Interviewer: The starting design is a minibinder against barstar. How does it sit?

Barstar: MTNGSVPFKQVAIDASEIRDWPSFHAVFAKAFGFPDFYGRNMDAWIDSMTDLDDPSAGMSKVHSPPDGIVLVKVLNAKAFSKRCPEQYRALNDCSAFVNWRRLEQGSAPVLALSYHE

Starting binder: MELLLEGRYRMRDVDDEGNVIYVTVYVYRVDGKYLLIEVKENPPDFEPTPEQLSKGFKEIFKKLR

Structure prediction before any mutation:
């Protein structure tokens, strides 16, 4: 029996813990369970997110549900966008890039963002 | 950066307590190319009709190029 569609795997990112590039990567690596070899740069971030639908890739402990999407819930986003404009812009730009790269490969988008003040 | 809204979709979701909630999914094209997807929770008093709800992401994404 279905109790409705559950199209999202939600991941909370407490952006009050993000102050710079090292903390950006530390927070995302913890929330997603990126492996120790995670390169802690946005190219690595893009690669890890591109494979969110593939548990066997070993890039994340978080995975999109079948025919669904990973929803990144960014908490404290208003202060984050003012304190860390570079990281905020990169989050928007790189999530959009991941989705485009997947479309170019014939795959569905995998990432959505929800900004909470 | 040029942000163009390509679609707005209502969907059912479930919160951490198992309650049905409703969200609006906004699909944007960035610079005519990249695909930004933003989701916002609807107000608690919003009750969409079945016709207002998208059936799922498979349907939504078939409309993308």
């Amino acid at each position: 029996m279905t109790n409705g569609s559950v199209p999202f795997k939600q991941v909370a990112i407490d952006a009050s813990e993000i102050r710079d590039w090292p903390s950006f990567h530390a927070v995302f690596a913890k929330a997603f369970g990126f492996p120790d070899f995670y390169g802690r740069n946005m190219d690595a971030w893009i690669d890890s997110m591109t494979d969110l639908d593939d548990p066997s890739a070993g890039m994340s402990k978080v995975h999109s549900p079948p025919d669904g999407i990973v929803l990144v819930k960014v908490l404290n986003a208003k202060a984050f966008s003012k304190r860390c404009p570079e990281q905020y812009r990169a989050l928007n730009d790189c999530s959009a890039f991941v989705n485009w790269r997947r479309l170019e490969q014939g795959s569905a988008p995998v990432l959505a963002l929800s900004y909470h003040e | 950066m040029e942000l163009l809204l390509e679609g707005r979709y209502r969907m059912r979701d479930v919160d951490d307590e198992g309650n049905v909630i409703y969200v609006t999914v906004y699909v944007y094209r960035v610079d005519g190319k990249y695909l930004l997807i933003e989701v916002k929770e609807n107000p608690p008093d919003f009750e969409p009709t079945p016709e207002q709800l998208s059936k799922g992401f498979k349907e939504i994404f078939k409309k993308l190029r």

Designer: Its third strand makes backbone hydrogen bonds with barstar's Ala96 and Leu113. The binder's Tyr34 rests against barstar's Phe97 and Trp100, while its helix brings Phe57 to barstar's Phe8 and Ile69. All structures and binding outcomes here are computed, not measured.

Interviewer: What happens to binding when the binder carries p.Asp13Glu, p.Ile37Leu and p.Phe61Arg?

Designer: It probably deteriorates sharply, so the start remains the working design. The pose shifts, Glu13 loses the hydrogen bond to barstar's Gln10, and Arg61 gives up barstar's Pro109, a nonpolar surface that plausibly suits a charge poorly.

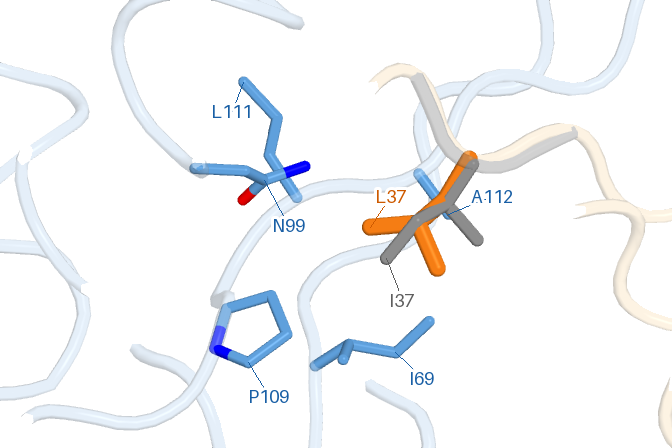
The p.Ile37Leu edit, old side chain gray and new orange, with barstar's Asn99, Pro109 and Ala112 in blue. In every panel, a dashed line is a polar contact in that particular model; a bond that most other predictions lack is treated as absent in the text.

Interviewer: Do p.Glu41Val, p.Lys58Gly and p.Phe61Leu tend to improve or spoil binding?

Designer: They improve it in the prediction, and all enter the working design. Leu61 meets barstar's Val6 and Pro109, and the pose shifts, pairing the binder's Glu47 with barstar's Lys73 in a salt bridge. Gly58 may leave room for barstar's N-terminal loop, though no edit is isolated.

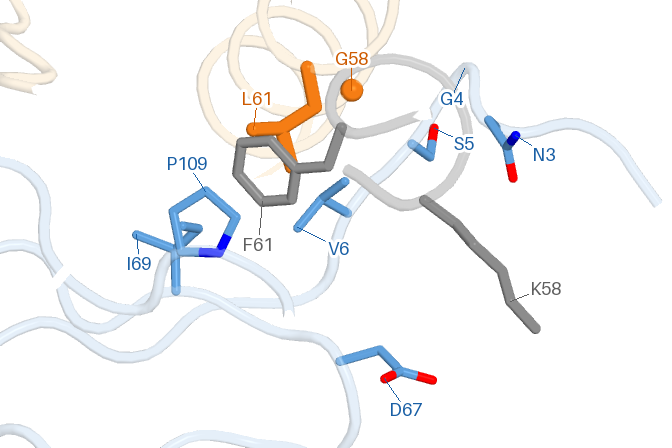
Edits p.Phe61Leu and p.Lys58Gly with barstar's Gly4, Val6 and Pro109.

Interviewer: What would you anticipate from p.Lys55Ile, p.Gly58Arg and p.Glu59Asp?

Designer: A large predicted decline. Ile55 and Asp59 lose light contacts with that loop. Arg58 reaches barstar's Val6, but the binder's Ser54 loses its backbone bond there, suggesting that arginine crowds the loop.

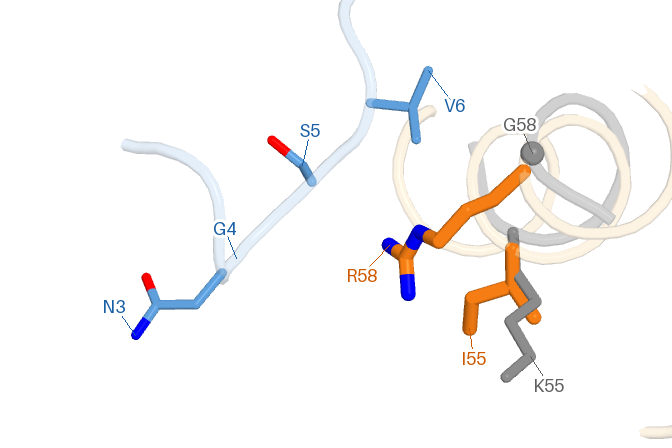
Edits p.Gly58Arg and p.Lys55Ile with barstar's Asn3 through Val6.

Interviewer: With p.Glu38Phe and p.Glu47Asp, is binding increased, decreased or unchanged?

Designer: Decreased, as modelled. Phe38 lies more fully against barstar's Leu113 and Tyr115, and Asp47 keeps the salt bridge. However, the binder's Val30 and Leu36 lose barstar's Ala96 and Leu113 respectively, perhaps outweighing the gain.

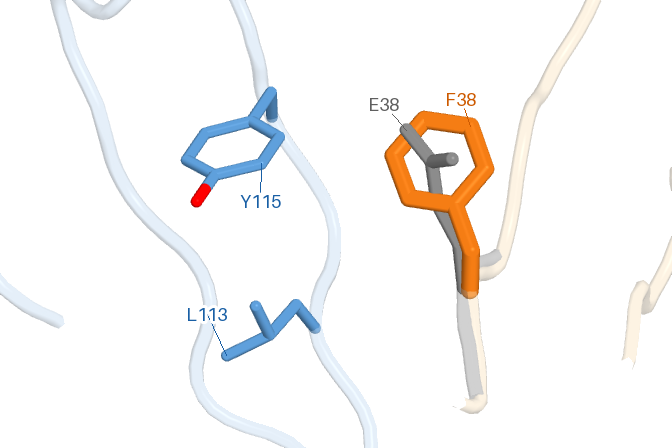
Edit p.Glu38Phe with barstar's Leu113 and Tyr115.

Interviewer: How do p.Glu38Ile, p.Ser54Ala and p.Gly58Lys affect the favorability of binding?

Designer: It is predicted to go down. Ile38 and Lys58 make closer contacts, but Ala54 loses serine's hydrogen bonds to barstar's Val6. Alanine has no hydroxyl to offer that backbone, which may explain the cost.

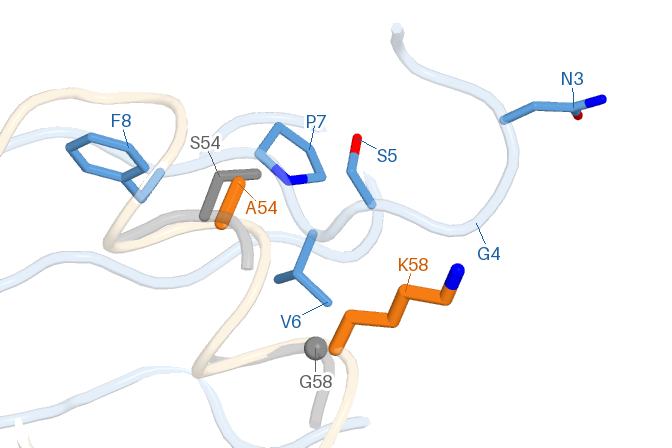
Edits p.Ser54Ala and p.Gly58Lys with barstar's Gly4, Ser5, Val6 and Phe8.

Interviewer: Are p.Val30Ala, p.Lys62Ile and p.Leu64Arg an upgrade over the working design?

Designer: No, a severe predicted downgrade, with no reliable placement of the binder. Val30 previously covered barstar's Ala96, and Leu64 grazed barstar's Pro109. Shrinking one and charging the other could weaken nonpolar contact, but the cause is uncertain.

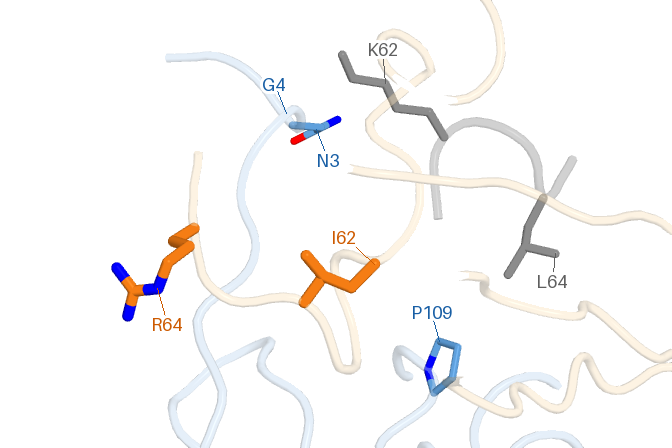
Edits p.Lys62Ile and p.Leu64Arg, laid onto the working design's pose, with barstar's Asn3, Gly4 and Pro109.

Interviewer: What happens with p.Lys33Arg, p.Leu35Val and p.Val39Ala?

Designer: Binding probably deteriorates. Arg33 still meets barstar's Trp100, and the strand's hydrogen bonds survive. But Val35 trades barstar's Pro109 for Leu103, and Ala39 no longer reaches barstar's Leu71. The strand seems to need side-chain bulk alongside backbone pairing.

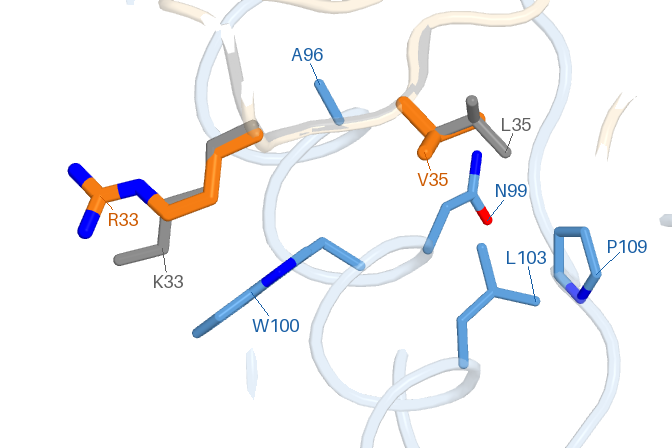
Edits p.Leu35Val and p.Lys33Arg with barstar's Trp100, Leu103 and Pro109.

Interviewer: Do p.Gly7Ala, p.Tyr26Asp and p.Leu64Val improve or spoil binding?

Designer: They are predicted to improve it, and all carry forward. Positions 7 and 26 have no steady target contact before or after, and Val64 drops a faint touch on barstar's Pro109. The contacts don't explain the gain.

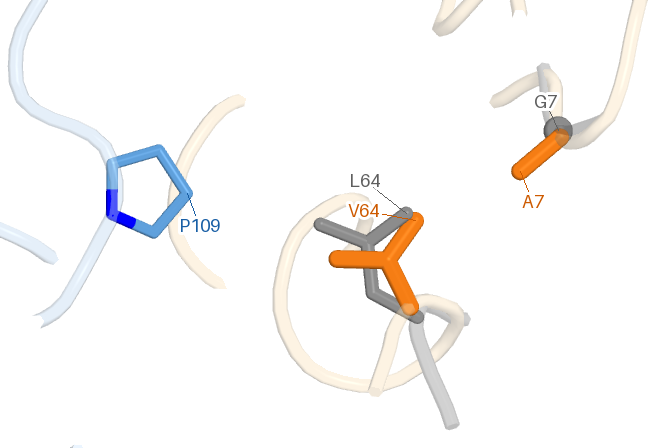
Edits p.Leu64Val and p.Gly7Ala with barstar's Pro109.

Interviewer: What would you expect from p.Ile37Gln, p.Pro44Phe and p.Leu53Tyr?

Designer: A steep computed decline, without a trustworthy pose. Ile37 sat against barstar's Pro109 and Ala112, and Leu53 against barstar's Phe8 and Leu71. A polar amide and a bulky phenol may fit those greasy sites badly.

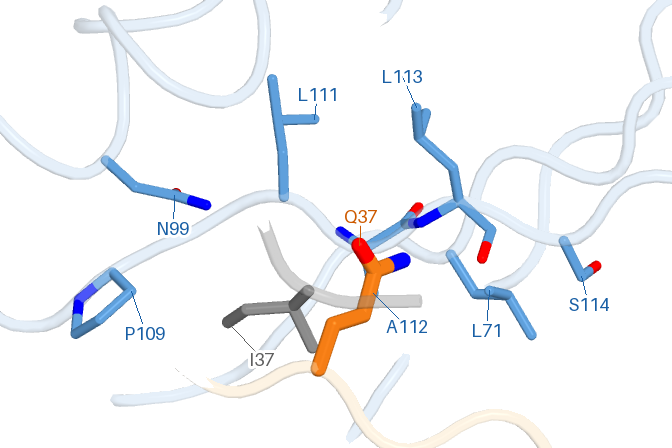
Edit p.Ile37Gln, laid onto the working design's pose, with barstar's Pro109, Ala112 and Leu113.

Interviewer: How would you classify p.Ser54Leu with p.Glu59Phe?

Designer: Greatly decreased predicted binding. Leu54 contacts barstar's Pro7 and Phe8 but forfeits the hydrogen bonds to its Val6, while Phe59 finds no steady partner. As with alanine, a nonpolar side chain seems a poor substitute for serine.

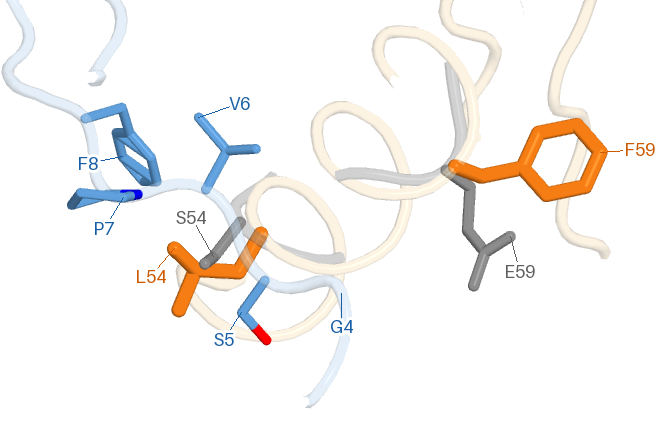
Edits p.Ser54Leu and p.Glu59Phe with barstar's Gly4 through Phe8.

Interviewer: How does favorability respond to p.Val20Ile and p.Ile21Val?

Designer: It is essentially unaffected in the prediction, so the working design stays. These are conservative swaps on the second strand, and neither position steadily engages barstar before or after.

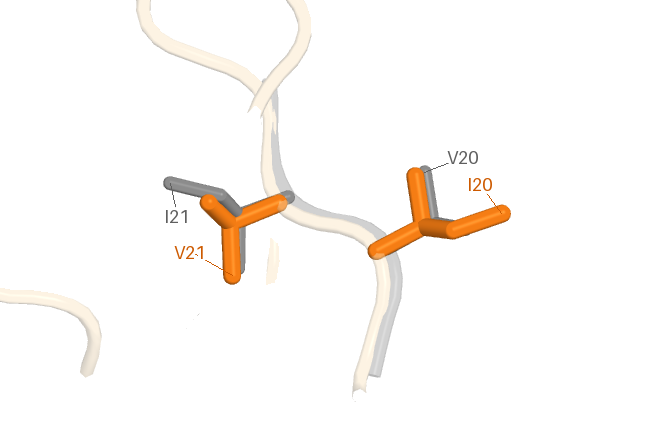
Edits p.Val20Ile and p.Ile21Val, with no barstar residue near enough to draw.

Interviewer: Are p.Leu3Met and p.Val27Leu an upgrade?

Designer: Yes, a predicted upgrade, and both are kept. Neither position contacts the target steadily, so the effect may come through the binder's own packing. The binder's Leu61 gains barstar's Ile69, and binder Leu35 and Val64 gain barstar's Leu103, although Leu35 loses packing against barstar's Asn99 and Pro109.

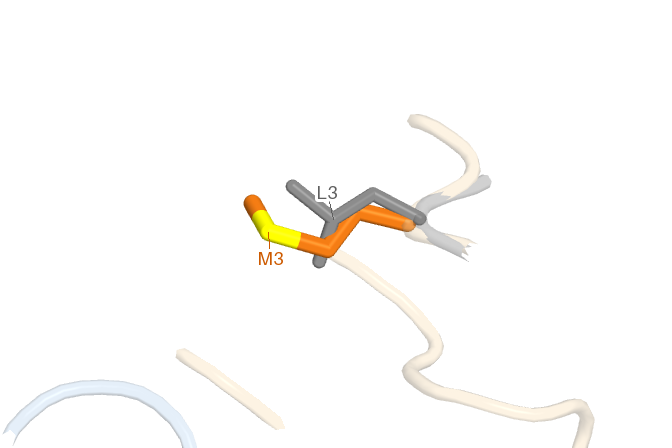
Edit p.Leu3Met, with no barstar residue near enough to draw.

Interviewer: What happens with p.Tyr34Ile, p.Leu36Phe and p.Gly58His?

Designer: Binding probably deteriorates badly. Phe36 and His58 add contacts, but Ile34 loses barstar's Phe97, and the binder's Leu35 loses its backbone bond to barstar's Ala96. Tyrosine's ring may suit this aromatic patch better, or the added bulk may displace the strand.

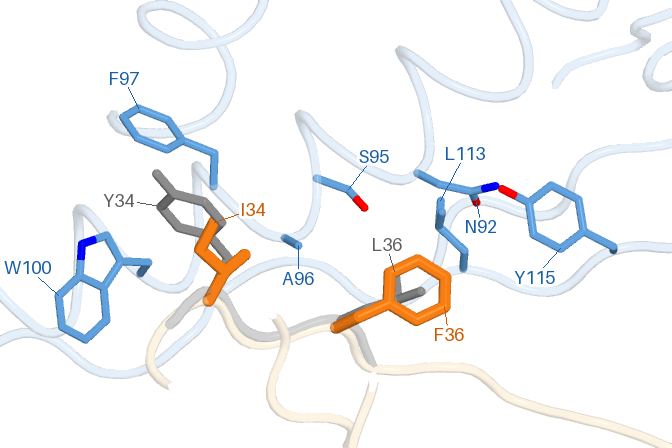
Edits p.Leu36Phe and p.Tyr34Ile with barstar's Ala96, Phe97, Trp100 and Leu113.

Interviewer: Do p.Pro44Asn, p.Glu47Gln and p.Phe57Tyr help or spoil binding?

Designer: They are expected to spoil it considerably. Neutral Gln47 loses the salt bridge to barstar's Lys73. Phe57 nestled among barstar's Val6, Phe8, Ile69, Leu71 and Ala112, whereas tyrosine keeps only Phe8 and Ile69, perhaps because its hydroxyl resists burial.

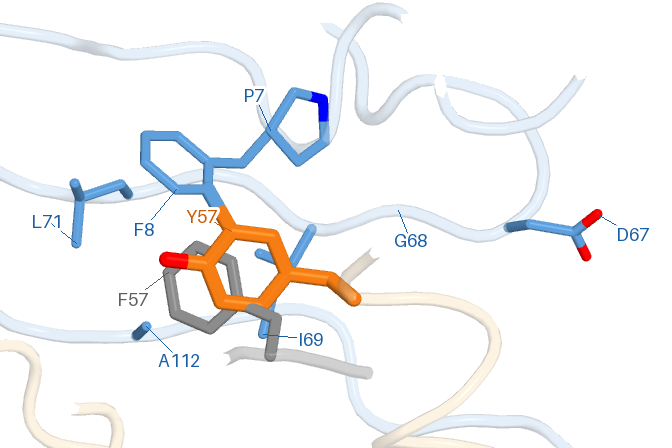
Edit p.Phe57Tyr with barstar's Phe8, Ile69, Leu71 and Ala112.

Interviewer: What do you anticipate from p.Ile37Val, p.Val39Arg and p.Ser54Gln?

Designer: A large predicted decline, leaving the binder's placement uncertain. Arginine puts a long, charged chain where valine met barstar's Leu71, Val37 offers less bulk to barstar's Ala112, and Gln54 may be too long to mimic serine. Any could contribute.

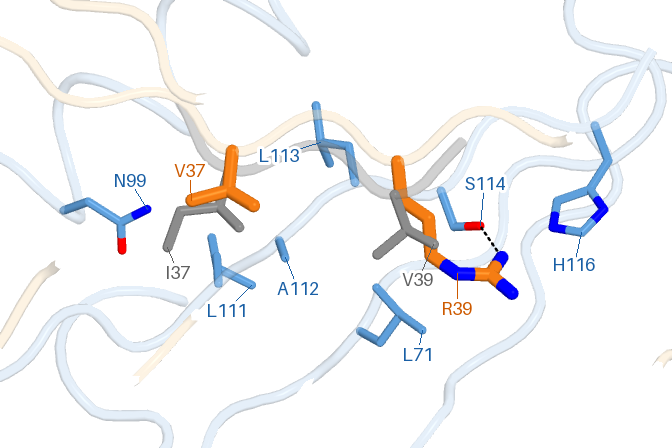
Edits p.Val39Arg and p.Ile37Val, laid onto the working design's pose, with barstar's Leu71, Ala112 and Leu113.

Interviewer: How would you classify p.Glu38Gln, p.Leu61His and p.Val64Asn?

Designer: Modelled binding is sharply decreased. Gln38 only skims the target, His61 loses barstar's Ile69 and Pro109, and Asn64 loses barstar's Leu103 and Pro109. Polar replacements appear ill suited to this hydrophobic patch.

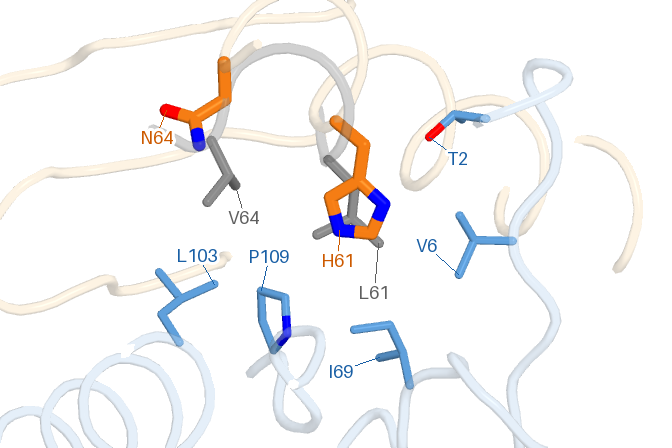
Edits p.Leu61His and p.Val64Asn with barstar's Val6, Ile69, Leu103 and Pro109.

Interviewer: How do p.Pro50Thr, p.Phe57Glu and p.Lys62Tyr affect favorability?

Designer: It falls a long way in the prediction. Thr50 retains barstar's Phe8 and Tyr62 has no steady partner, but Glu57 keeps only barstar's Ile69, and the binder's Leu61 and Val64 also shed contacts. A carboxylate in that nonpolar pocket is this trial's likeliest problem.

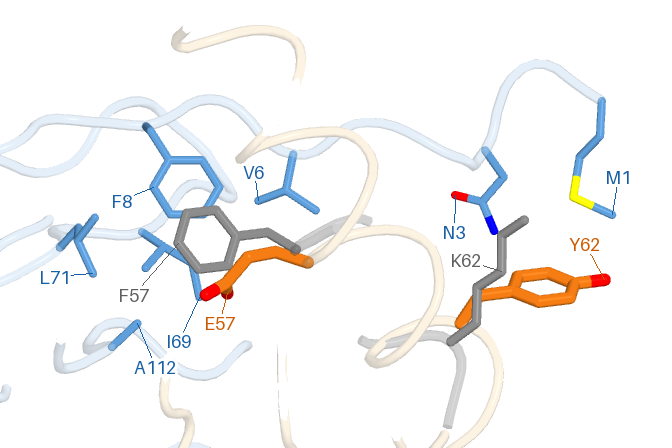
Edits p.Phe57Glu and p.Lys62Tyr with barstar's Val6, Phe8, Ile69 and Leu71.

Interviewer: Which design comes out best?

Designer: The one carrying p.Leu3Met, p.Gly7Ala, p.Tyr26Asp, p.Val27Leu, p.Glu41Val, p.Lys58Gly, p.Phe61Leu and p.Leu64Val. Its interface is confidently modelled, and its predicted binding is far better than the start's.

Final binder: MEMLLEARYRMRDVDDEGNVIYVTVDLYRVDGKYLLIEVKVNPPDFEPTPEQLSKGFGEILKKVR

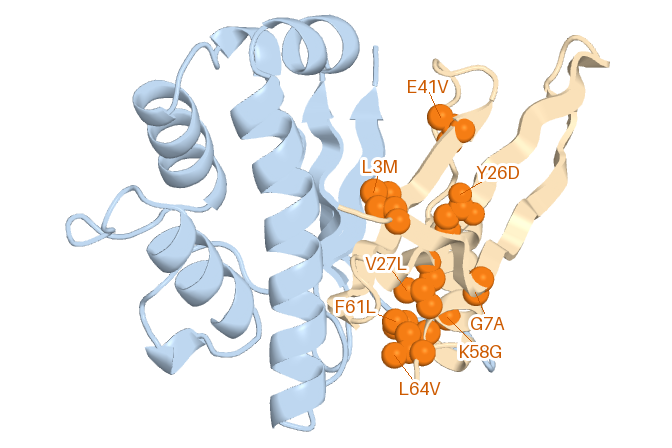
The final complex, barstar pale blue and binder pale orange, with side chains that differ from the start as orange spheres.

Interviewer: So what does barstar want from a binder?

Designer: The predictions favor a strand whose backbone bonds to barstar's Ala96 and Leu113, carrying aromatic Tyr34 and nonpolar Leu35, Ile37 and Val39. On and just beyond the binder's helix, they favor hydrophobic Leu53, Phe57, Leu61 and Val64, with the phenylalanine central. The binder's polar anchors are Ser54, bonded to the backbone of barstar's Val6, and an acid at position 47 facing barstar's Lys73. Glycine seems to suit binder position 58.

They disfavor charged or polar groups at the hydrophobic positions, smaller side chains along the strand, and bulk that gains contacts at the expense of hydrogen bonds. Because the edits come in groups, each single-position preference remains an inference.